Nanobody edits on a Bacillaceae zinc protease

The binder covers a stretch of beta strands on a zinc protease from Bacillaceae, along with neighbouring loops and helices. This surface offers aromatic rings, small polar side chains and backbone groups available for hydrogen bonding. The binder is a 114-residue nanobody, numbered sequentially rather than by an antibody scheme. Every structure and effect on binding here is a computer's plausible estimate, not a measurement.

Target sequence: MSRKQERNQEKPVFHSNRVSRKKETEQAHLCLGYEGLPVGHKDMYSLILLNNILGGSMSSRLFQDVREQRGLAYSVFSYHSSFQDTGMVTIYGGTGAKQLDVLFETIQETLATLKRDGITEKELKNSKEQMKGSLMLSLESTNSRMSRNGKNELLLGRHRSLDEIVEQIDKVSEAGVNEMANSIFSDQFSVSLISPDGVLPKNLA

Starting nanobody: QVQLVESGGGLVQVGGSLRLSCVVSGSSFDLNVIGWYRQAPGKRREMVADIPVDIFTLYAGSVKGRFTISRDNAKKTSYLQMNNVKPEDTGVYYCRLYQNIYYWGQGTQVTVSS

Folding the sequences together gives this model.
Amino acid sequence: MSRKQERNQEKPVFHSNRVSRKKETEQAHLCLGYEGLPVGHKDMYSLILLNNILGGSMSSRLFQDVREQRGLAYSVFSYHSSFQDTGMVTIYGGTGAKQLDVLFETIQETLATLKRDGITEKELKNSKEQMKGSLMLSLESTNSRMSRNGKNELLLGRHRSLDEIVEQIDKVSEAGVNEMANSIFSDQFSVSLISPDGVLPKNLA
Amino acid sequence: QVQLVESGGGLVQVGGSLRLSCVVSGSSFDLNVIGWYRQAPGKRREMVADIPVDIFTLYAGSVKGRFTISRDNAKKTSYLQMNNVKPEDTGVYYCRLYQNIYYWGQGTQVTVSS
Repeated sequence: MSRKQERNQEKPVFHSNRVSRKKETEQAHLCLGYEGLPVGHKDMYSLILLNNILGGSMSSRLFQDVREQRGLAYSVFSYHSSFQDTGMVTIYGGTGAKQLDVLFETIQETLATLKRDGITEKELKNSKEQMKGSLMLSLESTNSRMSRNGKNELLLGRHRSLDEIVEQIDKVSEAGVNEMANSIFSDQFSVSLISPDGVLPKNLA
Repeated sequence: QVQLVESGGGLVQVGGSLRLSCVVSGSSFDLNVIGWYRQAPGKRREMVADIPVDIFTLYAGSVKGRFTISRDNAKKTSYLQMNNVKPEDTGVYYCRLYQNIYYWGQGTQVTVSS
């Protein structure tokens, strides 16, 4: 047997950090972080549509449940970021300091309902239409800049890539989004808070 | 029409510093979530740093402690201060704005020379 030690590193595990900072502000600012997907993951489009349905638009569940229905937040949304080895789904809510516990509980209830009941066919269809429409608008903006940077070759490559992206979006199934929701929104999440008293929400674990 | 323009890239020696800028136009633009991504040749584009809101910053582990993201809402500009750069920091740096969808700039090249 070789004297060299075999690789004994385990894969990194997402750690549930809880941090807060006291700051002179009128609002509590809450960020929840869930482990997401690394760059190039095969299920990335399921995550993209999941995020759009959860907190990426005015019709999203977080916007409806937190802001429209309960008036708990001045701003609430979700977004994802991908790294080489992993990723993160971030949920942000800004609320009055006294409403922090209810905000946190409402976000958790929204996630639990999403995981239990799944998304609707209408949500998936609308999300796909929104994402495809937004891609077309983004392409128009990029085309203006591309006239300075050799646009003909980039545009041709971009059009093939765009067709491939649209196909990937269209292939996403309701089951795929529901499986992603159950995988991403686990009990393992980080909390970052900035608030007047720095007191974390109750019932964090 | 939302546009993002990066600048400040170039050649920098190992251990040196460089400051990138991203100017955002055509948005109602409180710079909701602004961040920086990078792509080395033959690699996928990866996150470097995000500002979800003015008072939160998030960093990739590979740059934490060396890079600082900031923004100036009055100038509609985000900055990435790159200190103690390493050869692996070489790549095209893109700013990204999230406002319902993701918007990208055209990128600025950073080359770290030994």

At the start, the binder's CDR1 loop meets target F77 and Y79, CDR2 reaches across the strands to H29 and I194, and CDR3 lies by Y79 and H80. Framework residues also take part, covering target V39, G40 and F83. Every edit is to the binder, and each mutant is built from and compared with the current lead, initially this starting design.

1. What happens with D50I and F56Y in CDR2? Result: The mutant comes out far behind in the prediction and is dropped. In the current lead, D50 hydrogen-bonds to target S81, and F56 rests against target H29, C31, S192, L193 and I194. Isoleucine cannot make that bond, and tyrosine brings a hydroxyl to a largely nonpolar patch. Either could hurt, but the mutant has no reliable placement to inspect.

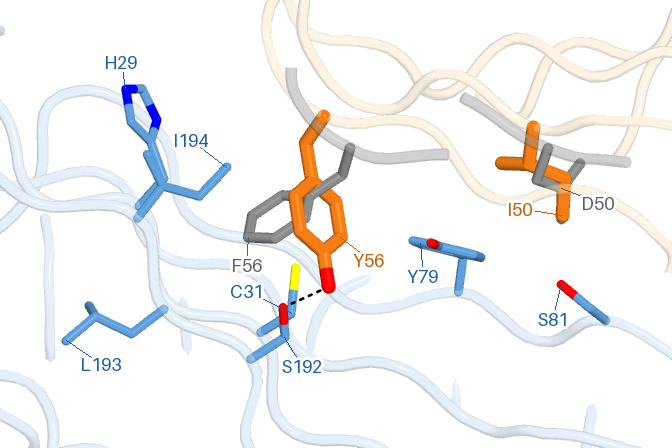
D50I and F56Y near target H29, C31, S81 and I194, with old side chains gray, new ones orange and target residues blue. Dashes in these pictures mark polar contacts in a single prediction; a bond that most other predictions lack is treated as absent in the text.

2. How do V33L in CDR1 and R96H in CDR3 fare? Result: The prediction puts them behind, and neither is kept. V33 touches target F77 and Y79, whereas leucine reaches only Y79. R96 hydrogen-bonds to the backbone of target H80, but the shorter histidine finds no stable partner, and binder Y102 also loses contacts with H80. Both edits weaken contacts, so the blame cannot be divided.

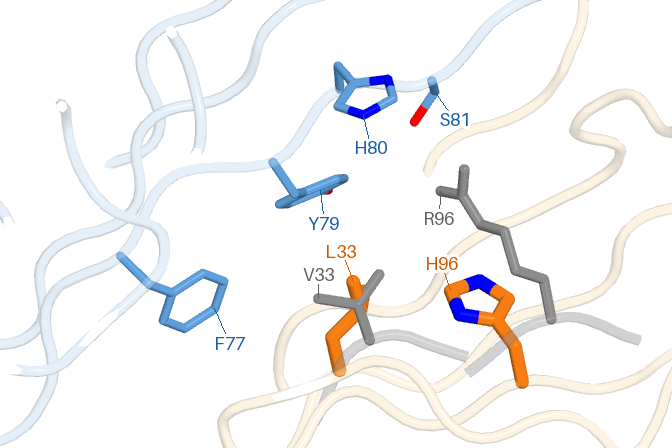
V33L and R96H beside target F77, Y79 and H80.

3. What do P52I and I55L do in CDR2? Result: This mutant comes out far ahead in the prediction and becomes the current lead. Proline touches only target Y79, while isoleucine adds C31 and Y92. L55 keeps target H29 but loses I194. The binder shifts, bringing its Y98 against target S78 and its Y102 against Y79. Fuller hydrophobic packing at 52 is a plausible cause, though the edits arrive together.

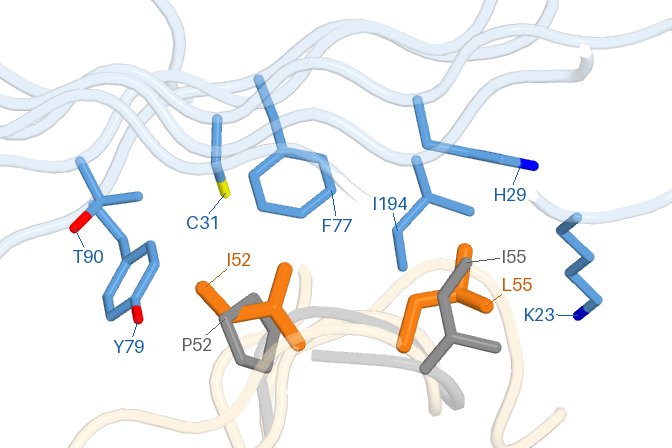
P52I and I55L near target H29, C31, Y79 and I194.

4. What about Y98K in CDR3? Result: It comes out about level in the prediction, and Y98 stays. The tyrosine lies against target F77, S78 and Y79 and hydrogen-bonds to the S78 backbone. Lysine retains only Y79, perhaps through its long carbon chain. The lost contacts seem to cost little.

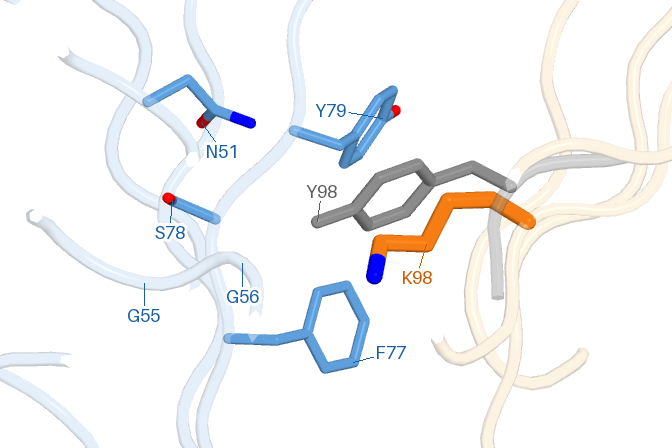
Y98K beside target F77, S78 and Y79.

5. Where do I52W and V53L leave the design? Result: They leave it far behind in the prediction and are discarded. I52 sits against target C31, Y79 and Y92, and V53 against F77 and Y92. Enlarging both neighbours may crowd this patch, although the mutant's position is too uncertain to show a clash.

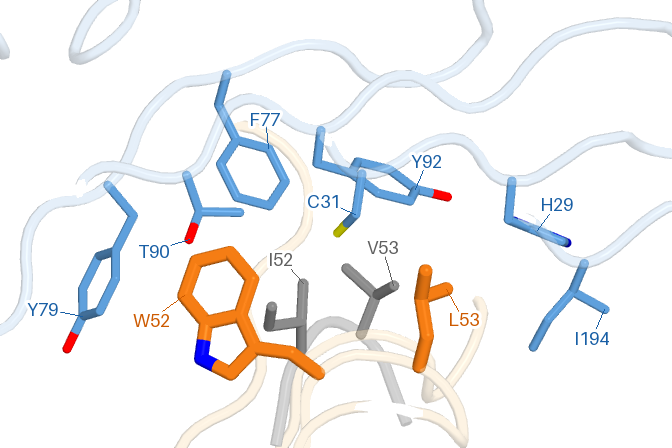
I52W and V53L near target C31, F77, Y79 and Y92.

6. What follows from L55F and Y102N? Result: The pair comes out behind in the prediction and is not kept. F55 adds target I194 to leucine's contact with H29. In CDR3, Y102 touches target Y79 and H80 and hydrogen-bonds to the H80 side chain and backbone, while the smaller asparagine only grazes S138. That loss is a likely cost, but L55F may contribute.

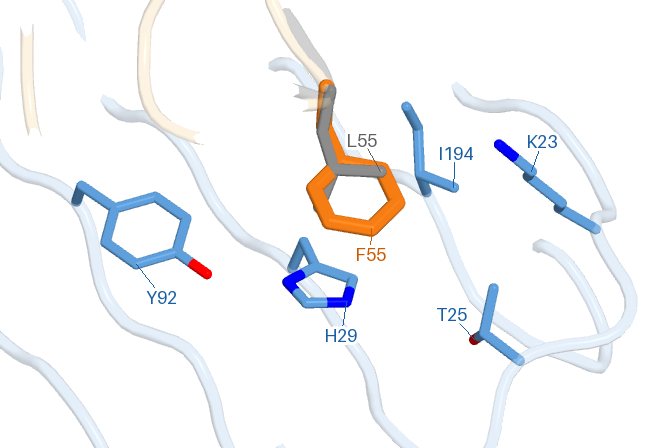
L55F near target H29, Y92 and I194.

7. And if L55F is paired with V33I? Result: The prediction places this mutant far behind, so the current lead stands. I33 touches target F77 and Y79 just as valine does, and F55 extends from H29 to K23 and I194. Elsewhere, binder V53 loses target F77, R96 its bond to the H80 backbone, and Y98 its packing against S78. Added bulk at either position may unseat these neighbours.

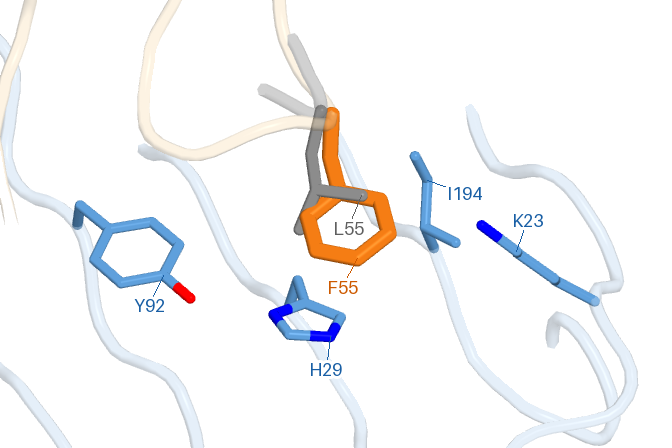
L55F near target K23, H29 and I194.

8. What does F29G do in CDR1? Result: It comes out ahead in the prediction and is carried forward. Neither residue has a lasting contact with the target, yet binder N32 now meets target F77, and framework E46 hydrogen-bonds to the backbone of target Q84. The effect appears indirect, with glycine perhaps letting the loop settle differently.

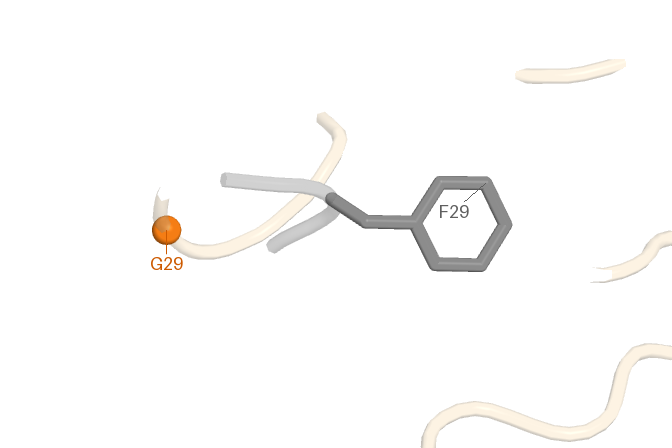
F29G, with the old binder laid onto the new pose and no target residue near enough to draw.

9. How does I52W fare alongside V53F? Result: Far behind is where it comes out in the prediction, and both edits are dropped. W52 keeps isoleucine's partners and adds target F77 and T90, while F53 keeps Y92 but loses F77. Binder R96 gains a bond to target Y79, but F56 loses target Y92, Y98 its bond to the S78 backbone, and I101 its contact with S134. The large rings seem to gain local contact at the expense of the wider fit.

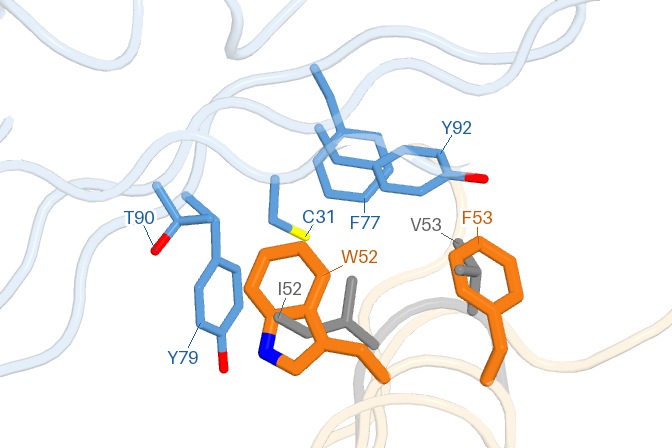
I52W and V53F among target C31, F77, Y79, T90 and Y92.

10. What is the effect of V33W and Y102T? Result: The mutant falls far behind in the prediction and is set aside. Tryptophan may be too large for valine's place against target F77 and Y79, and threonine too short to reproduce tyrosine's bonds to H80. With no dependable pose, both explanations remain guesses.

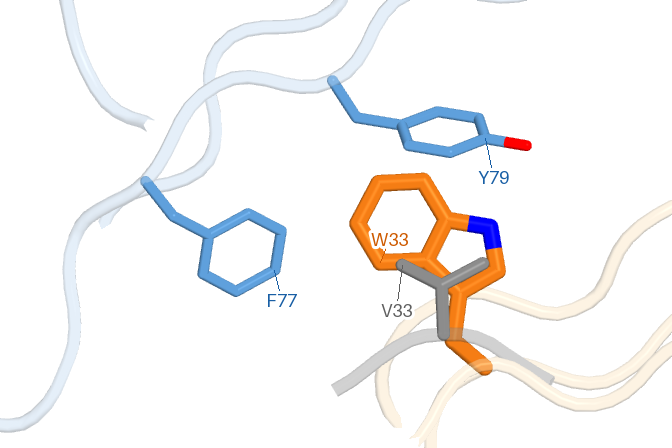
V33W beside target F77 and Y79.

11. What happens with Y98A and Y102K in CDR3? Result: Together they come out far behind in the prediction, and both tyrosines stay. Alanine gives up target F77, Y79 and the S78 backbone bond, while lysine merely brushes H80, where Y102 makes hydrogen bonds. The binder moves, and its R96 loses the H80 backbone too. Stripping both rings probably leaves this loop poorly supported.

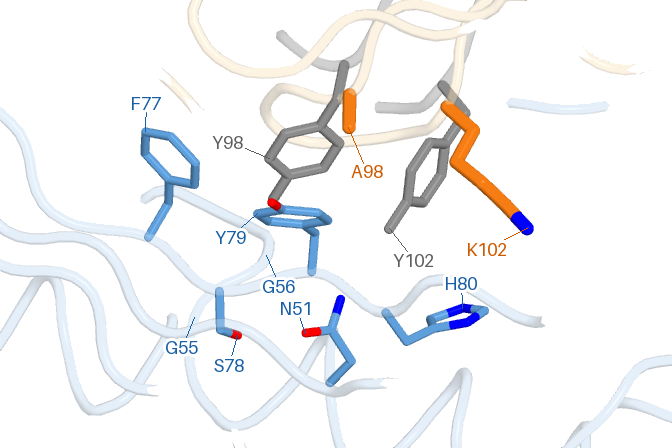
Y98A and Y102K near target F77, S78, Y79 and H80.

12. What comes of N32G and Y102V? Result: This mutant comes out behind in the prediction and goes no further. Glycine leaves only a faint trace of asparagine's contact with target F77. Valine cannot make tyrosine's bonds to H80 and only skims S134. The binder shifts, and its framework M47 loses a backbone bond with target S82. Either smaller side chain could be responsible.

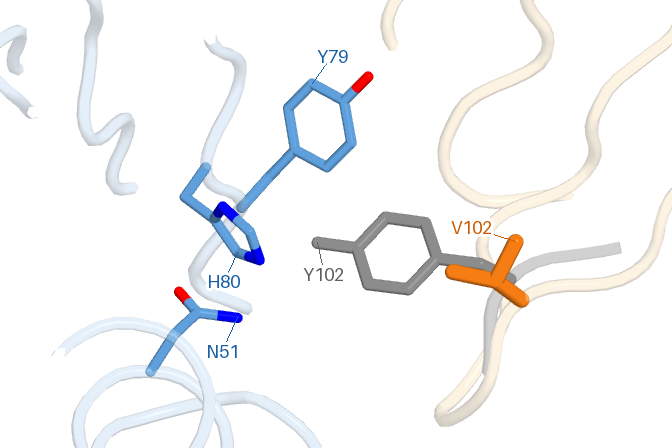
Y102V near target Y79 and H80.

13. How do N32K and N100G compare? Result: They come out ahead in the prediction and join the current lead. K32 touches target F77, as asparagine does. In CDR3, N100 grazes target G56, and glycine grazes target N52, G56 and Q130. Lysine may suit the aromatic ring, or glycine may ease the loop's turn, but such similar contacts do not explain the gain.

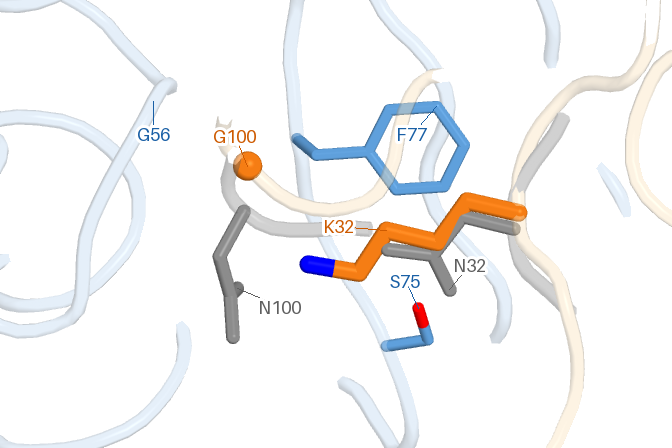
N32K and N100G near target G56 and F77.

14. What do V33Y and Y98I bring? Result: The prediction leaves the pair far behind, with no trustworthy pose, and neither is kept. In the current lead, V33 and Y98 both touch target F77 and Y79, and Y98 also bonds to the S78 backbone. Since Y98K is tolerated, crowding at 33 is a reasonable suspect, though branched isoleucine may fit worse than lysine.

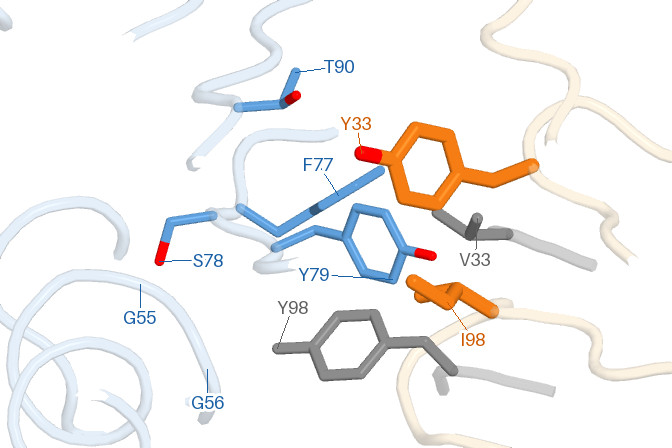
V33Y and Y98I beside target F77, S78 and Y79.

15. What if K32N and I52P restore two starting residues? Result: The mutant comes out far behind in the prediction, so K32 and I52 remain. N32 fails to hold target F77, and proline keeps Y79 but loses C31 and Y92. As the binder shifts, its V53, L55 and F56 lose target F77, H29 and Y92 respectively. With mutant 3, this suggests that I52 helps seat CDR2, though neither mutant isolates it.

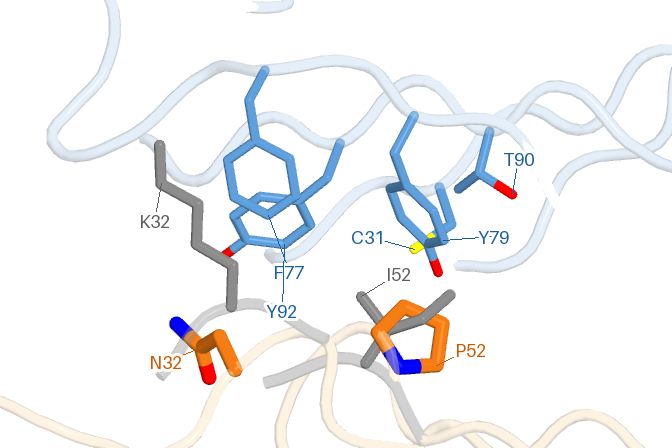
K32N and I52P near target C31, F77, Y79 and Y92.

16. What does D50N do in CDR2? Result: It comes out behind in the prediction, and D50 stays. Aspartate hydrogen-bonds to target Y79 and S81, whereas asparagine makes only glancing contact with them. The two are nearly the same size, so the charged carboxylate probably matters as a stronger acceptor for these hydroxyls.

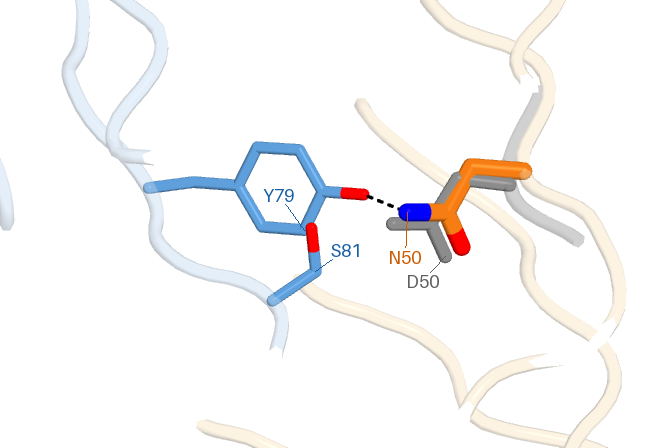
D50N beside target Y79 and S81.

The best design overall is mutant 13, carrying F29G, N32K, P52I, I55L and N100G. It comes out far ahead of the start in the prediction, with a confidently modelled interface.

Final nanobody: QVQLVESGGGLVQVGGSLRLSCVVSGSSGDLKVIGWYRQAPGKRREMVADIIVDLFTLYAGSVKGRFTISRDNAKKTSYLQMNNVKPEDTGVYYCRLYQGIYYWGQGTQVTVSS

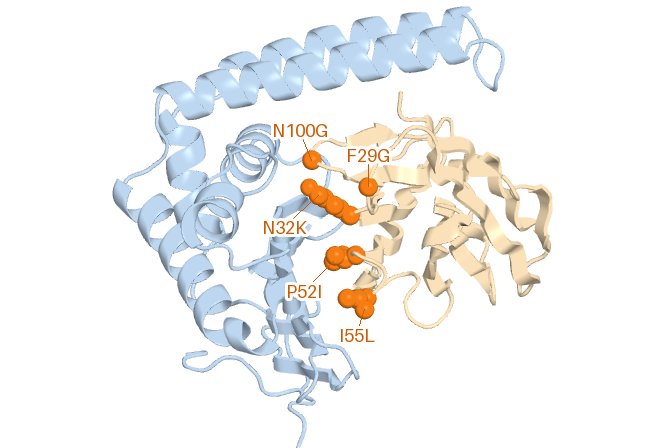
The whole final complex, with the target pale blue, the binder pale orange and side chains that differ from the start as orange spheres.

For this target, the predictions favor moderately sized hydrophobic side chains over the patch formed by C31, F77, Y79 and Y92, supplied by binder V33, I52 and V53. Beside them, binder L55 and F56 cover target H29 and I194, and framework M47 lies against target S81 and F83. Every mutant that enlarges V33, I52, V53 or L55 falls behind, though always with two edits at once, so extra bulk there is best avoided even when it adds contacts.

The favored polar partners are binder D50 for the hydroxyls of target Y79 and S81, and R96 and Y102 for target H80. Aspartate has direct support from a single edit, while the other two are replaced only in pairs, all of which fall behind. Binder position 98 accepts lysine about as well as tyrosine. Around the edges, the predictions favor glycine at 29, and K32 together with G100, so loop residues with little or no target contact also deserve attention.